Designing a nanobody against SdhE

The nanobody covers a surface of helices and neighbouring loops on SdhE, an FAD assembly factor from Hyphomicrobiales. This surface mixes nonpolar side chains with charged ones and exposed backbone. All structures and binding effects here are computed predictions, with no experiment behind them.

Target sequence: MSGLTRSSDGLDERRRRILFRAWHRGMREMDLILGGFANVEIETLSDAELDAFEALLEPDDQKVFSWISASEPTPAEFDTPLFRKIRDFHLSGRGLPA

Starting nanobody: QVQLQESGGGLVQTGGSLRLSCKASGRTSDIQYMAWSRQAPGKQREFVASIALSTGNAYYSGSVKGRFTVSRDNAKETVYLQMNDLKPEDSAVYYCAALVAYYEGGGRRLLRYWGRGTQVTVSS

This is the structural model for those sequences.
């Protein structure tokens, strides 16, 4: 898991913490989804997007995956533009190995 | 384990319609969702639409929302992509994917399977 994370060089402390948390979920699939997205996007996310990312790191991984797969509806508080970026990143086949 | 076969691609004029199909076969009972992506030459593959097989709930990319509709026929193990109001920028190879989840060795495994793709070409 940690071997797949990008370098944190040049990231501020908040972004480094989010990047670390994204890769250390405890559910391999969510490591790849959240960590893979963070590898690409973390440097350029706005403060509002970082807020949404931090919030998305709190629920259980199985619930977040159920929202991404549409097996359960996404609660309104988590249905943010950032969540949709992560979802679309995953649904396009990025983040998980083929 | 899972094989995916796309069909329905072809040449169509701007403003026209096409319907793509993706039939899943093999060990299909653990498929969580199926999705459509597309890739134009020199571009990254991009998300188009997805559908959860258990609920029928769907997501769409912003570029196709309102023009494309994904649907399922679970009895035929097939999903469809109805593409209306086609534009030249919709020209791409369209790929079907299935995400399969199952438990093995005490943990949950996720595997993604891809079809070979079907070409859609929208002429001006």
């Amino acid at each position: 898991m940690s071997g797949l994370t990008r370098s944190s060089d040049g990231l501020d402390e908040r972004r480094r913490r989010i990047l670390f948390r994204a890769w250390h979920r405890g559910m391999r699939e969510m490591d790849l989804i959240l960590g893979g997205f963070a590898n690409v996007e973390i440097e350029t996310l706005s403060d509002a997007e970082l807020d949404a990312f931090e919030a998305l790191l709190e629920p259980d991984d199985q619930k977040v995956f159920s929202w991404i797969s549409a097996s359960e509806p996404t609660p309104a508080e988590f249905d943010t533009p950032l969540f949709r970026k992560i979802r679309d990143f995953h649904l396009s086949g990025r983040g998980l190995p083929a | 384990q899972v094989q995916l076969q796309e069909s329905g691609g072809g040449l169509v004029q701007t403003g026209g319609s096409l319907r793509l199909s993706c039939k899943a076969s093999g060990r299909t009972s653990d498929i969580q969702y199926m999705a459509w992506s597309r890739q134009a030459p020199g571009k990254q593959r991009e998300f188009v639409a997805s559908i959860a097989l258990s609920t029928g709930n769907a997501y769409y990319s912003g570029s196709v929302k309102g023009r494309f509709t994904v649907s399922r026929d679970n009895a035929k193990e097939t999903v469809y992509l109805q593409m209306n109001d086609l534009k030249p920028e919709d020209s791409a190879v369209y790929y079907c994917a299935a995400l399969v989840a199952y438990y093995e060795g005490g943990g949950r495994r996720l595997l993604r399977y891809w079809g070979r793709g079907t070409q859609v070409t929208v002429s001006s």

Numbering runs sequentially along each chain, without an antibody numbering scheme. Mutations are always in the binder, and the residues they touch belong to the target. Each variant is made from, and compared with, the best design so far, called the working design.

1. Binder Glu104 has no stable contact, while Arg112 hydrogen-bonds to target His90 and lies against Gly93 and Leu96. Does E104I with R112Q raise, lower or preserve predicted binding? Result: It roughly preserves it, and the working design stays. Ile104 finds no partner, and Gln112 keeps only Leu96. The arginine's hydrogen bonds therefore seem dispensable.

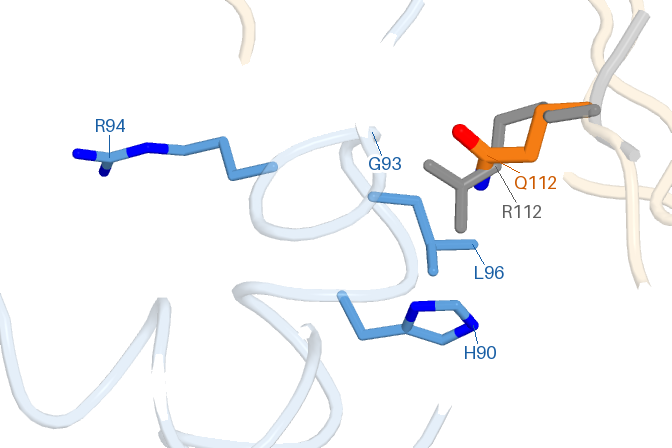
R112Q near target His90, Gly93 and Leu96, with the old side chain gray, the new one orange and target residues blue. Only one of the repeated predictions is pictured each time, with dashes for its possible hydrogen bonds; some don't hold up in repeat predictions, and the text doesn't count them.

2. In CDR3, Arg109 grazes target Glu29, and Leu110 touches Glu29 and Phe65, with a backbone hydrogen bond to Glu29. What is the predicted verdict on R109P with L110W? Result: Strongly detrimental. Pro109 meets Arg28, and Trp110 reaches Glu29, Leu32, His90 and Leu96, but the hydrogen bond goes and binder positions 99 and 110 both lose Phe65. Proline's rigidity or tryptophan's bulk may displace the loop.

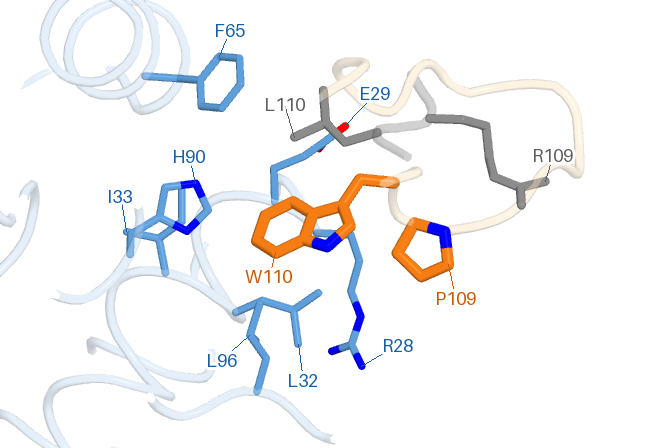
R109P and L110W with target Arg28, Glu29, Leu32, Phe65, His90 and Leu96.

3. In CDR2, Ser50 touches target Leu91. Tyr59 rests against Ala70, Arg87 and Leu91, and hydrogen-bonds to Thr74 and the Trp67 backbone. In the model, does S50R with Y59N tighten or loosen the complex? Result: It loosens it greatly, and no reliable binding position emerges. A long, charged arginine may not fit beside Leu91, though the two mutations cannot be separated.

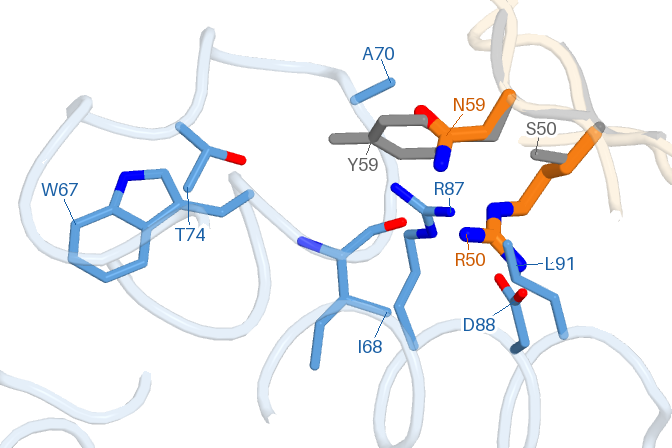
S50R and Y59N, overlaid on the working design's pose, with target Trp67, Ala70, Thr74, Arg87 and Leu91.

4. Binder Tyr103 brushes target Gln62, and Arg108 brushes Met27, Glu29 and Phe65. Is the Y103N, R108M variant predicted to bind more strongly? Result: Yes, and it becomes the working design. Asn103 has no stable contact, Met108 settles against Met27, and binder Arg109 gains a salt bridge with Glu29. The nonpolar contact or the new charge pair could help, but neither mutation can be credited alone.

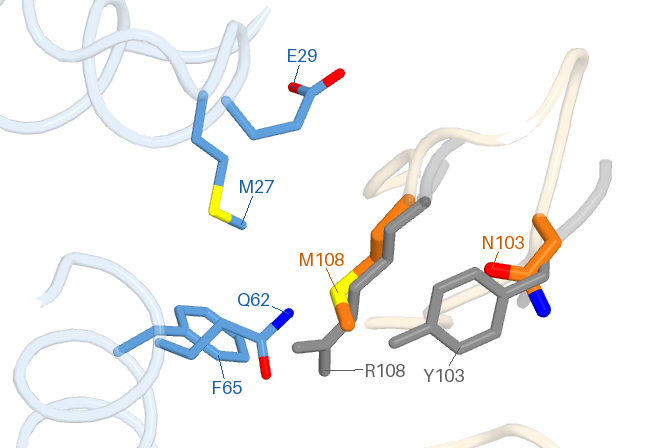
Y103N and R108M with target Met27, Glu29, Gln62 and Phe65.

5. Binder Arg109 pairs with target Glu29 but also sits near the positive Arg28. Is R109D a gain, a loss or neutral for predicted binding? Result: A loss. Asp109 forms a salt bridge with Arg28, giving up the one with Glu29, and binder Tyr33 no longer presses against His90. With opposite charges side by side on the target, reversing the binder's charge probably just trades one repulsion for another.

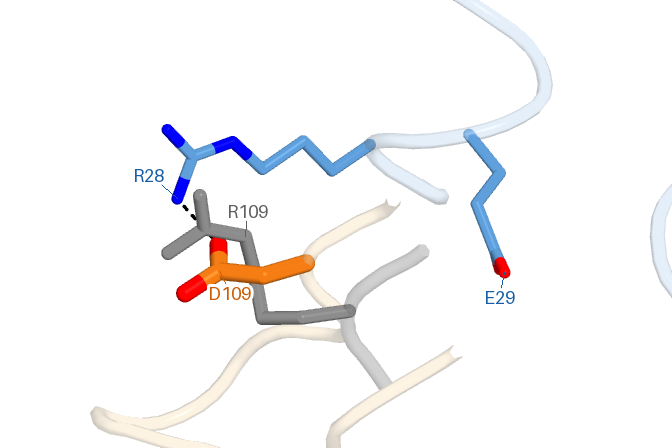
R109D with target Arg28 and Glu29.

6. Tyr33 in CDR1 lies against target Ser69, His90 and Leu91 and hydrogen-bonds to His90, while Ser54 skims Ser71. Is Y33K with S54T likely to hurt the interaction? Result: Yes, the predicted harm is large, and the model cannot place the binder with confidence. Replacing a central ring with a flexible, charged chain is the likelier cause, although S54T may contribute.

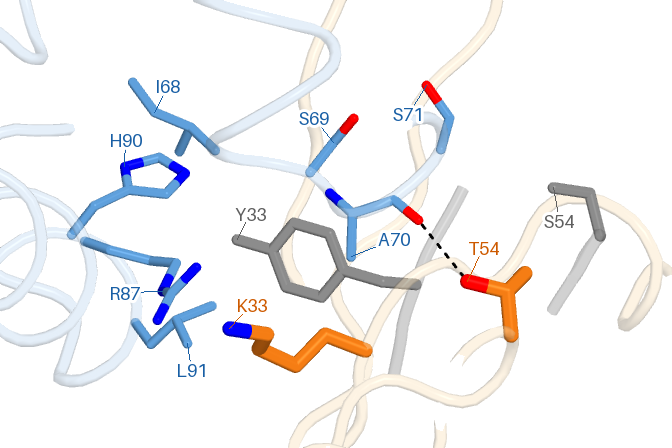
Y33K and S54T with target Ser69, Ser71, His90 and Leu91.

7. Leu99 in CDR3 touches target Phe65 and His90. Does L99F raise, lower or preserve predicted binding? Result: It raises it, and the mutation joins the working design. Phe99 lies against His90, Leu91 and Leu96, while binder Tyr33 picks up Phe65. The broader nonpolar ring probably fills this space better, enough to outweigh the loss of binder Arg112's hydrogen bonds to His90.

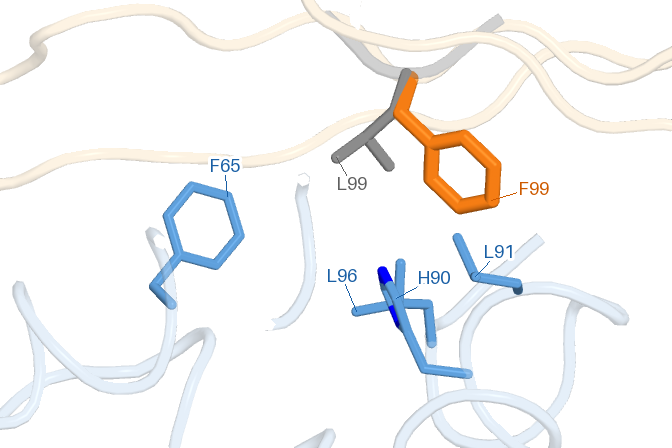
L99F with target Phe65, His90, Leu91 and Leu96.

8. Binder Tyr33 now touches target Phe65 as well as Ser69, His90 and Leu91. What is the predicted verdict on Y33E? Result: Detrimental. Glu33 leaves those partners for Ala70 and a salt bridge with Arg87. In CDR2, Ser50 loses Leu91, and Ala52 and Thr55 lose contacts with Ala70. The charge pair apparently cannot replace the ring's packing and hydrogen bond.

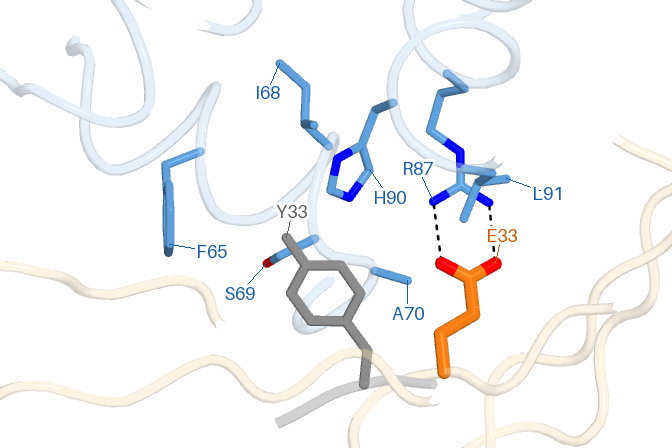
Y33E with target Phe65, Ser69, Ala70, Arg87, His90 and Leu91.

9. Binder Met108 touches target Met27, Glu29 and Phe65. Leu110 touches Glu29, Phe65 and Leu96 and keeps its backbone bond to Glu29. In the model, does M108R with L110F tighten or loosen the complex? Result: It tightens it, and both mutations enter the working design. The restored Arg108 lies along Arg28 and forms a salt bridge with Glu29. Phe110 gives up the backbone bond but spans Glu29, Leu32, Ile33, Phe65, His90 and Leu96. Its ring seems well matched to this largely nonpolar patch, though the salt bridge may share the credit.

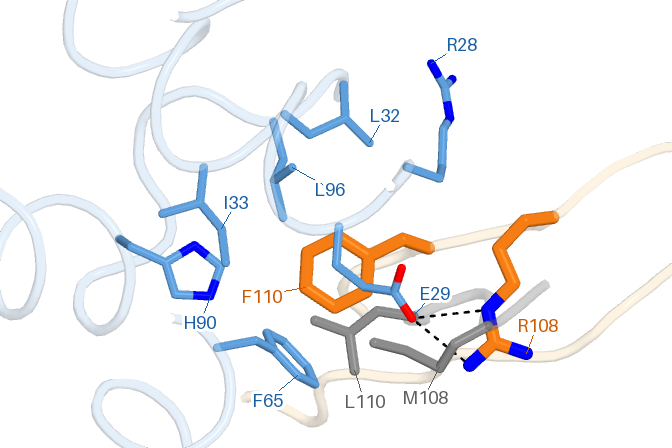
M108R and L110F with target Arg28, Glu29, Leu32, Ile33, Phe65, His90 and Leu96.

10. Binder Ser54 grazes target Ser71, and Phe110 covers the patch around Leu32 and Ile33. Is the S54D, F110Y variant predicted to bind more strongly? Result: No, it appears to bind far more weakly. Asp54 still only grazes Ser71, Tyr110 keeps just Glu29, and binder Phe99 loses Leu96. The added hydroxyl may be hard to bury among nonpolar side chains, although an effect of the new charge at 54 is not excluded.

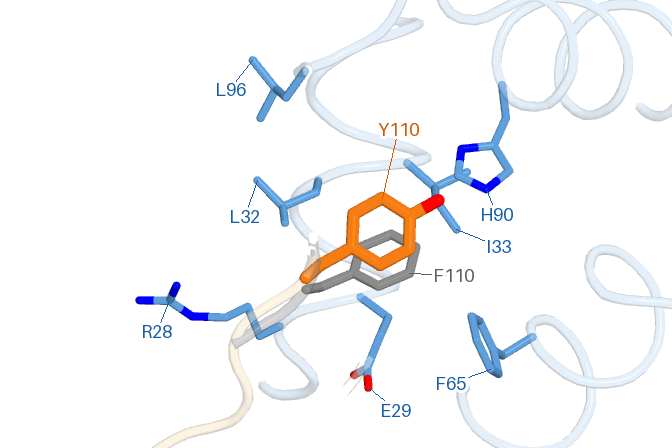
F110Y with target Glu29, Leu32, Ile33, Phe65, His90 and Leu96.

11. Binder Gln32 has no stable partner, while Phe110 reaches from target Glu29 across to His90 and Leu96. Is Q32V with F110L a gain, a loss or neutral for predicted binding? Result: A loss. Val32 only brushes Ser69. Leu110 holds Glu29, Ile33 and Leu96 but misses Leu32, Phe65 and His90. With little changing in the contacts at 32, poorer coverage at 110 is the likelier explanation.

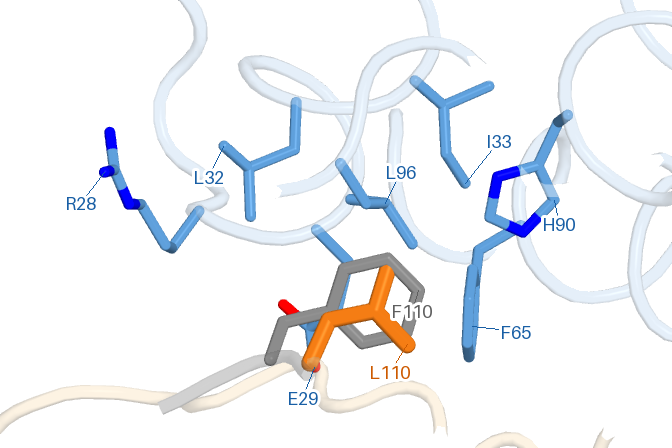
F110L with target Glu29, Leu32, Ile33, Phe65, His90 and Leu96.

12. Binder Phe110 again starts against target Glu29, Leu32, Ile33, Phe65, His90 and Leu96. Is F110V alone likely to hurt the interaction? Result: Yes, the model predicts a large loss. Val110 regains the backbone bond to Glu29 but touches only Glu29 and Phe65, and binder Phe99 again loses Leu96. This single mutation suggests that nonpolar character is not enough: the side chain must also be large enough to span the patch.

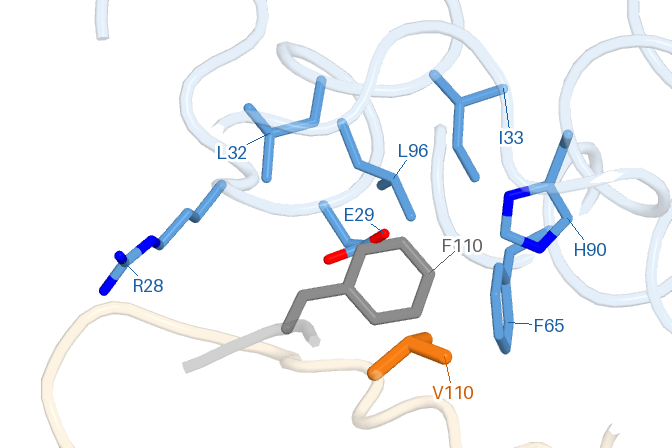
F110V with target Glu29, Leu32, Ile33, Phe65, His90 and Leu96.

13. Binder Tyr33 sits among target Phe65, Ser69, His90 and Leu91, while Thr55 touches Ser71 and hydrogen-bonds to the Ala70 backbone. Does Y33I with T55W raise, lower or preserve predicted binding? Result: It lowers it sharply, and the binder shifts position. Ile33 touches Ser69, Ala70 and Leu91 but misses Phe65 and His90, and Trp55 finds no lasting partner. Framework Arg45 loses its bond to the Ser92 backbone. Each mutation removes a hydrogen bond, so either could unseat the binder.

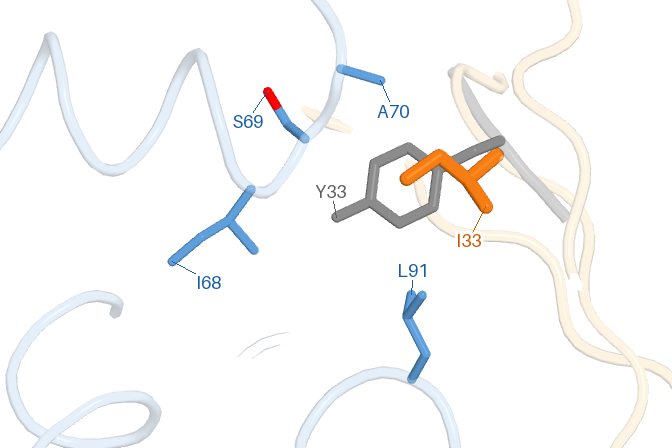
Y33I, with the old binder overlaid on the variant's pose, beside target Ser69, Ala70 and Leu91.

14. Binder Phe99 rests against target His90, Leu91 and Leu96. What is the predicted verdict on F99Q? Result: Detrimental. Gln99 merely skims His90 and Leu96, and binder Tyr33 loses Phe65. Some neighbours gain contacts, but a narrower, polar side chain probably leaves the target's leucines poorly covered.

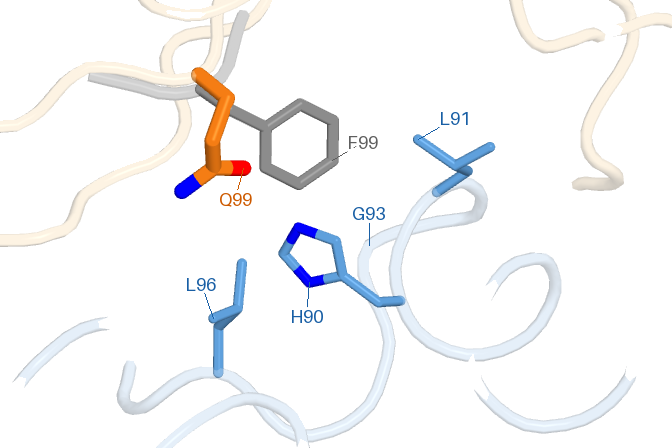
F99Q with target His90, Leu91, Gly93 and Leu96.

15. Binder Tyr59 touches target Trp67, Ala70 and Arg87, and hydrogen-bonds to Thr74 and the Trp67 backbone. In the model, does Y59V tighten or loosen the complex? Result: Neither; the modelled binding is about the same, and the working design keeps Tyr59. Val59 retains only Arg87, so the contacts do not explain this tolerance. It does hint that S50R mattered more than the loss of tyrosine in variant 3.

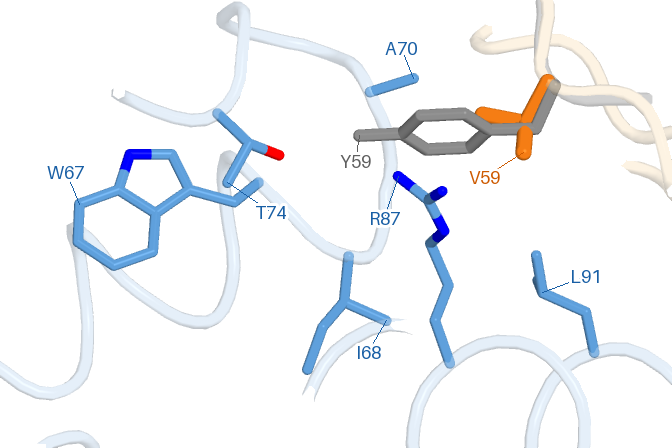
Y59V with target Trp67, Ala70, Thr74 and Arg87.

16. Binder Phe99 touches target His90, Leu91 and Leu96, and Phe110 covers the adjoining patch out to Leu32 and Ile33. Is the F99Y, F110M variant predicted to bind more strongly? Result: No, it appears to bind more weakly. Tyr99 adds hydrogen bonds to the His90 and Leu91 backbone but stops packing against Leu91, while Met110 keeps only Glu29 and His90. The new bonds probably fail to repay the lost nonpolar contact.

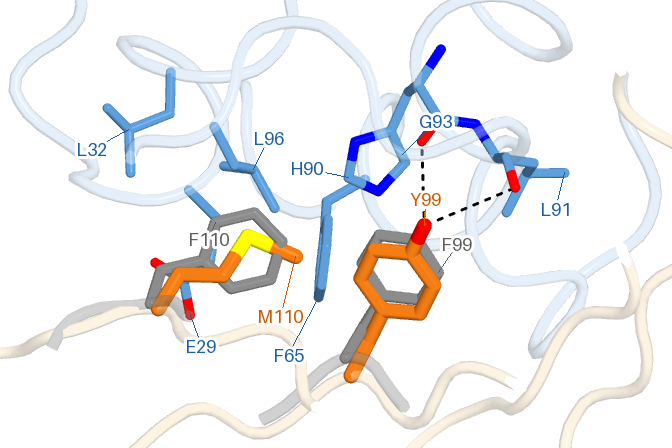
F99Y and F110M with target Glu29, Leu32, Phe65, His90, Leu91 and Leu96.

17. Binder Tyr33 and Phe110 both touch target Phe65 and His90, with Tyr33 extending to Leu91 and Phe110 to Leu32 and Ile33. Is Y33K with F110P a gain, a loss or neutral for predicted binding? Result: A large loss, with no dependable placement of the binder. Removing both rings probably strips the core of the interface, though their shares cannot be separated.

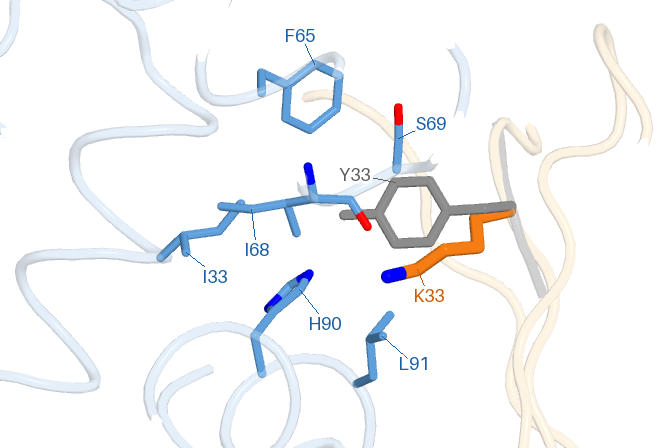
Y33K, overlaid on the working design's pose, with target Phe65, Ser69, His90 and Leu91.

The best design is variant 9, which differs from the start by L99F, Y103N and L110F. It is predicted to bind far better than the starting nanobody, and its interface is modelled with confidence.

Final sequence: QVQLQESGGGLVQTGGSLRLSCKASGRTSDIQYMAWSRQAPGKQREFVASIALSTGNAYYSGSVKGRFTVSRDNAKETVYLQMNDLKPEDSAVYYCAAFVAYNEGGGRRFLRYWGRGTQVTVSS

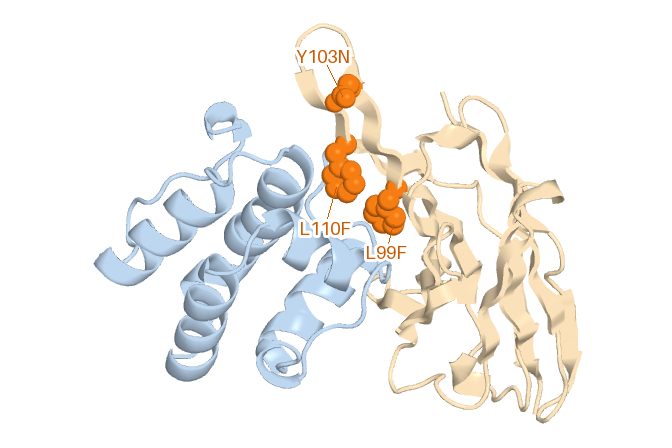
The final complex, with the target pale blue, the binder pale orange and side chains that differ from the start as orange spheres.

For this target, the predictions favor three aromatic binder residues gathered around His90 and its nonpolar neighbours. Position 110 does best with phenylalanine, spanning Leu32, Ile33, Phe65 and Leu96. Position 99 also favors phenylalanine, against Leu91 and Leu96. Position 33 favors tyrosine, which combines packing with a hydrogen bond to His90.

Around this core, the favored design offers arginine at 108 to target Glu29, keeps Arg109, and has small side chains at 50 and 55 beside Leu91 and Ala70. Positions 59, 104 and 112 appear more tolerant. The predictions argue against charge at 33, aspartate at 109, and smaller or more polar side chains at 99 and 110. Tryptophan at 110 and bulky residues at 50 or 55 are also suspect, though each comes only in a pair of mutations. In these models, a new salt bridge or hydrogen bond does not make up for lost packing in the core.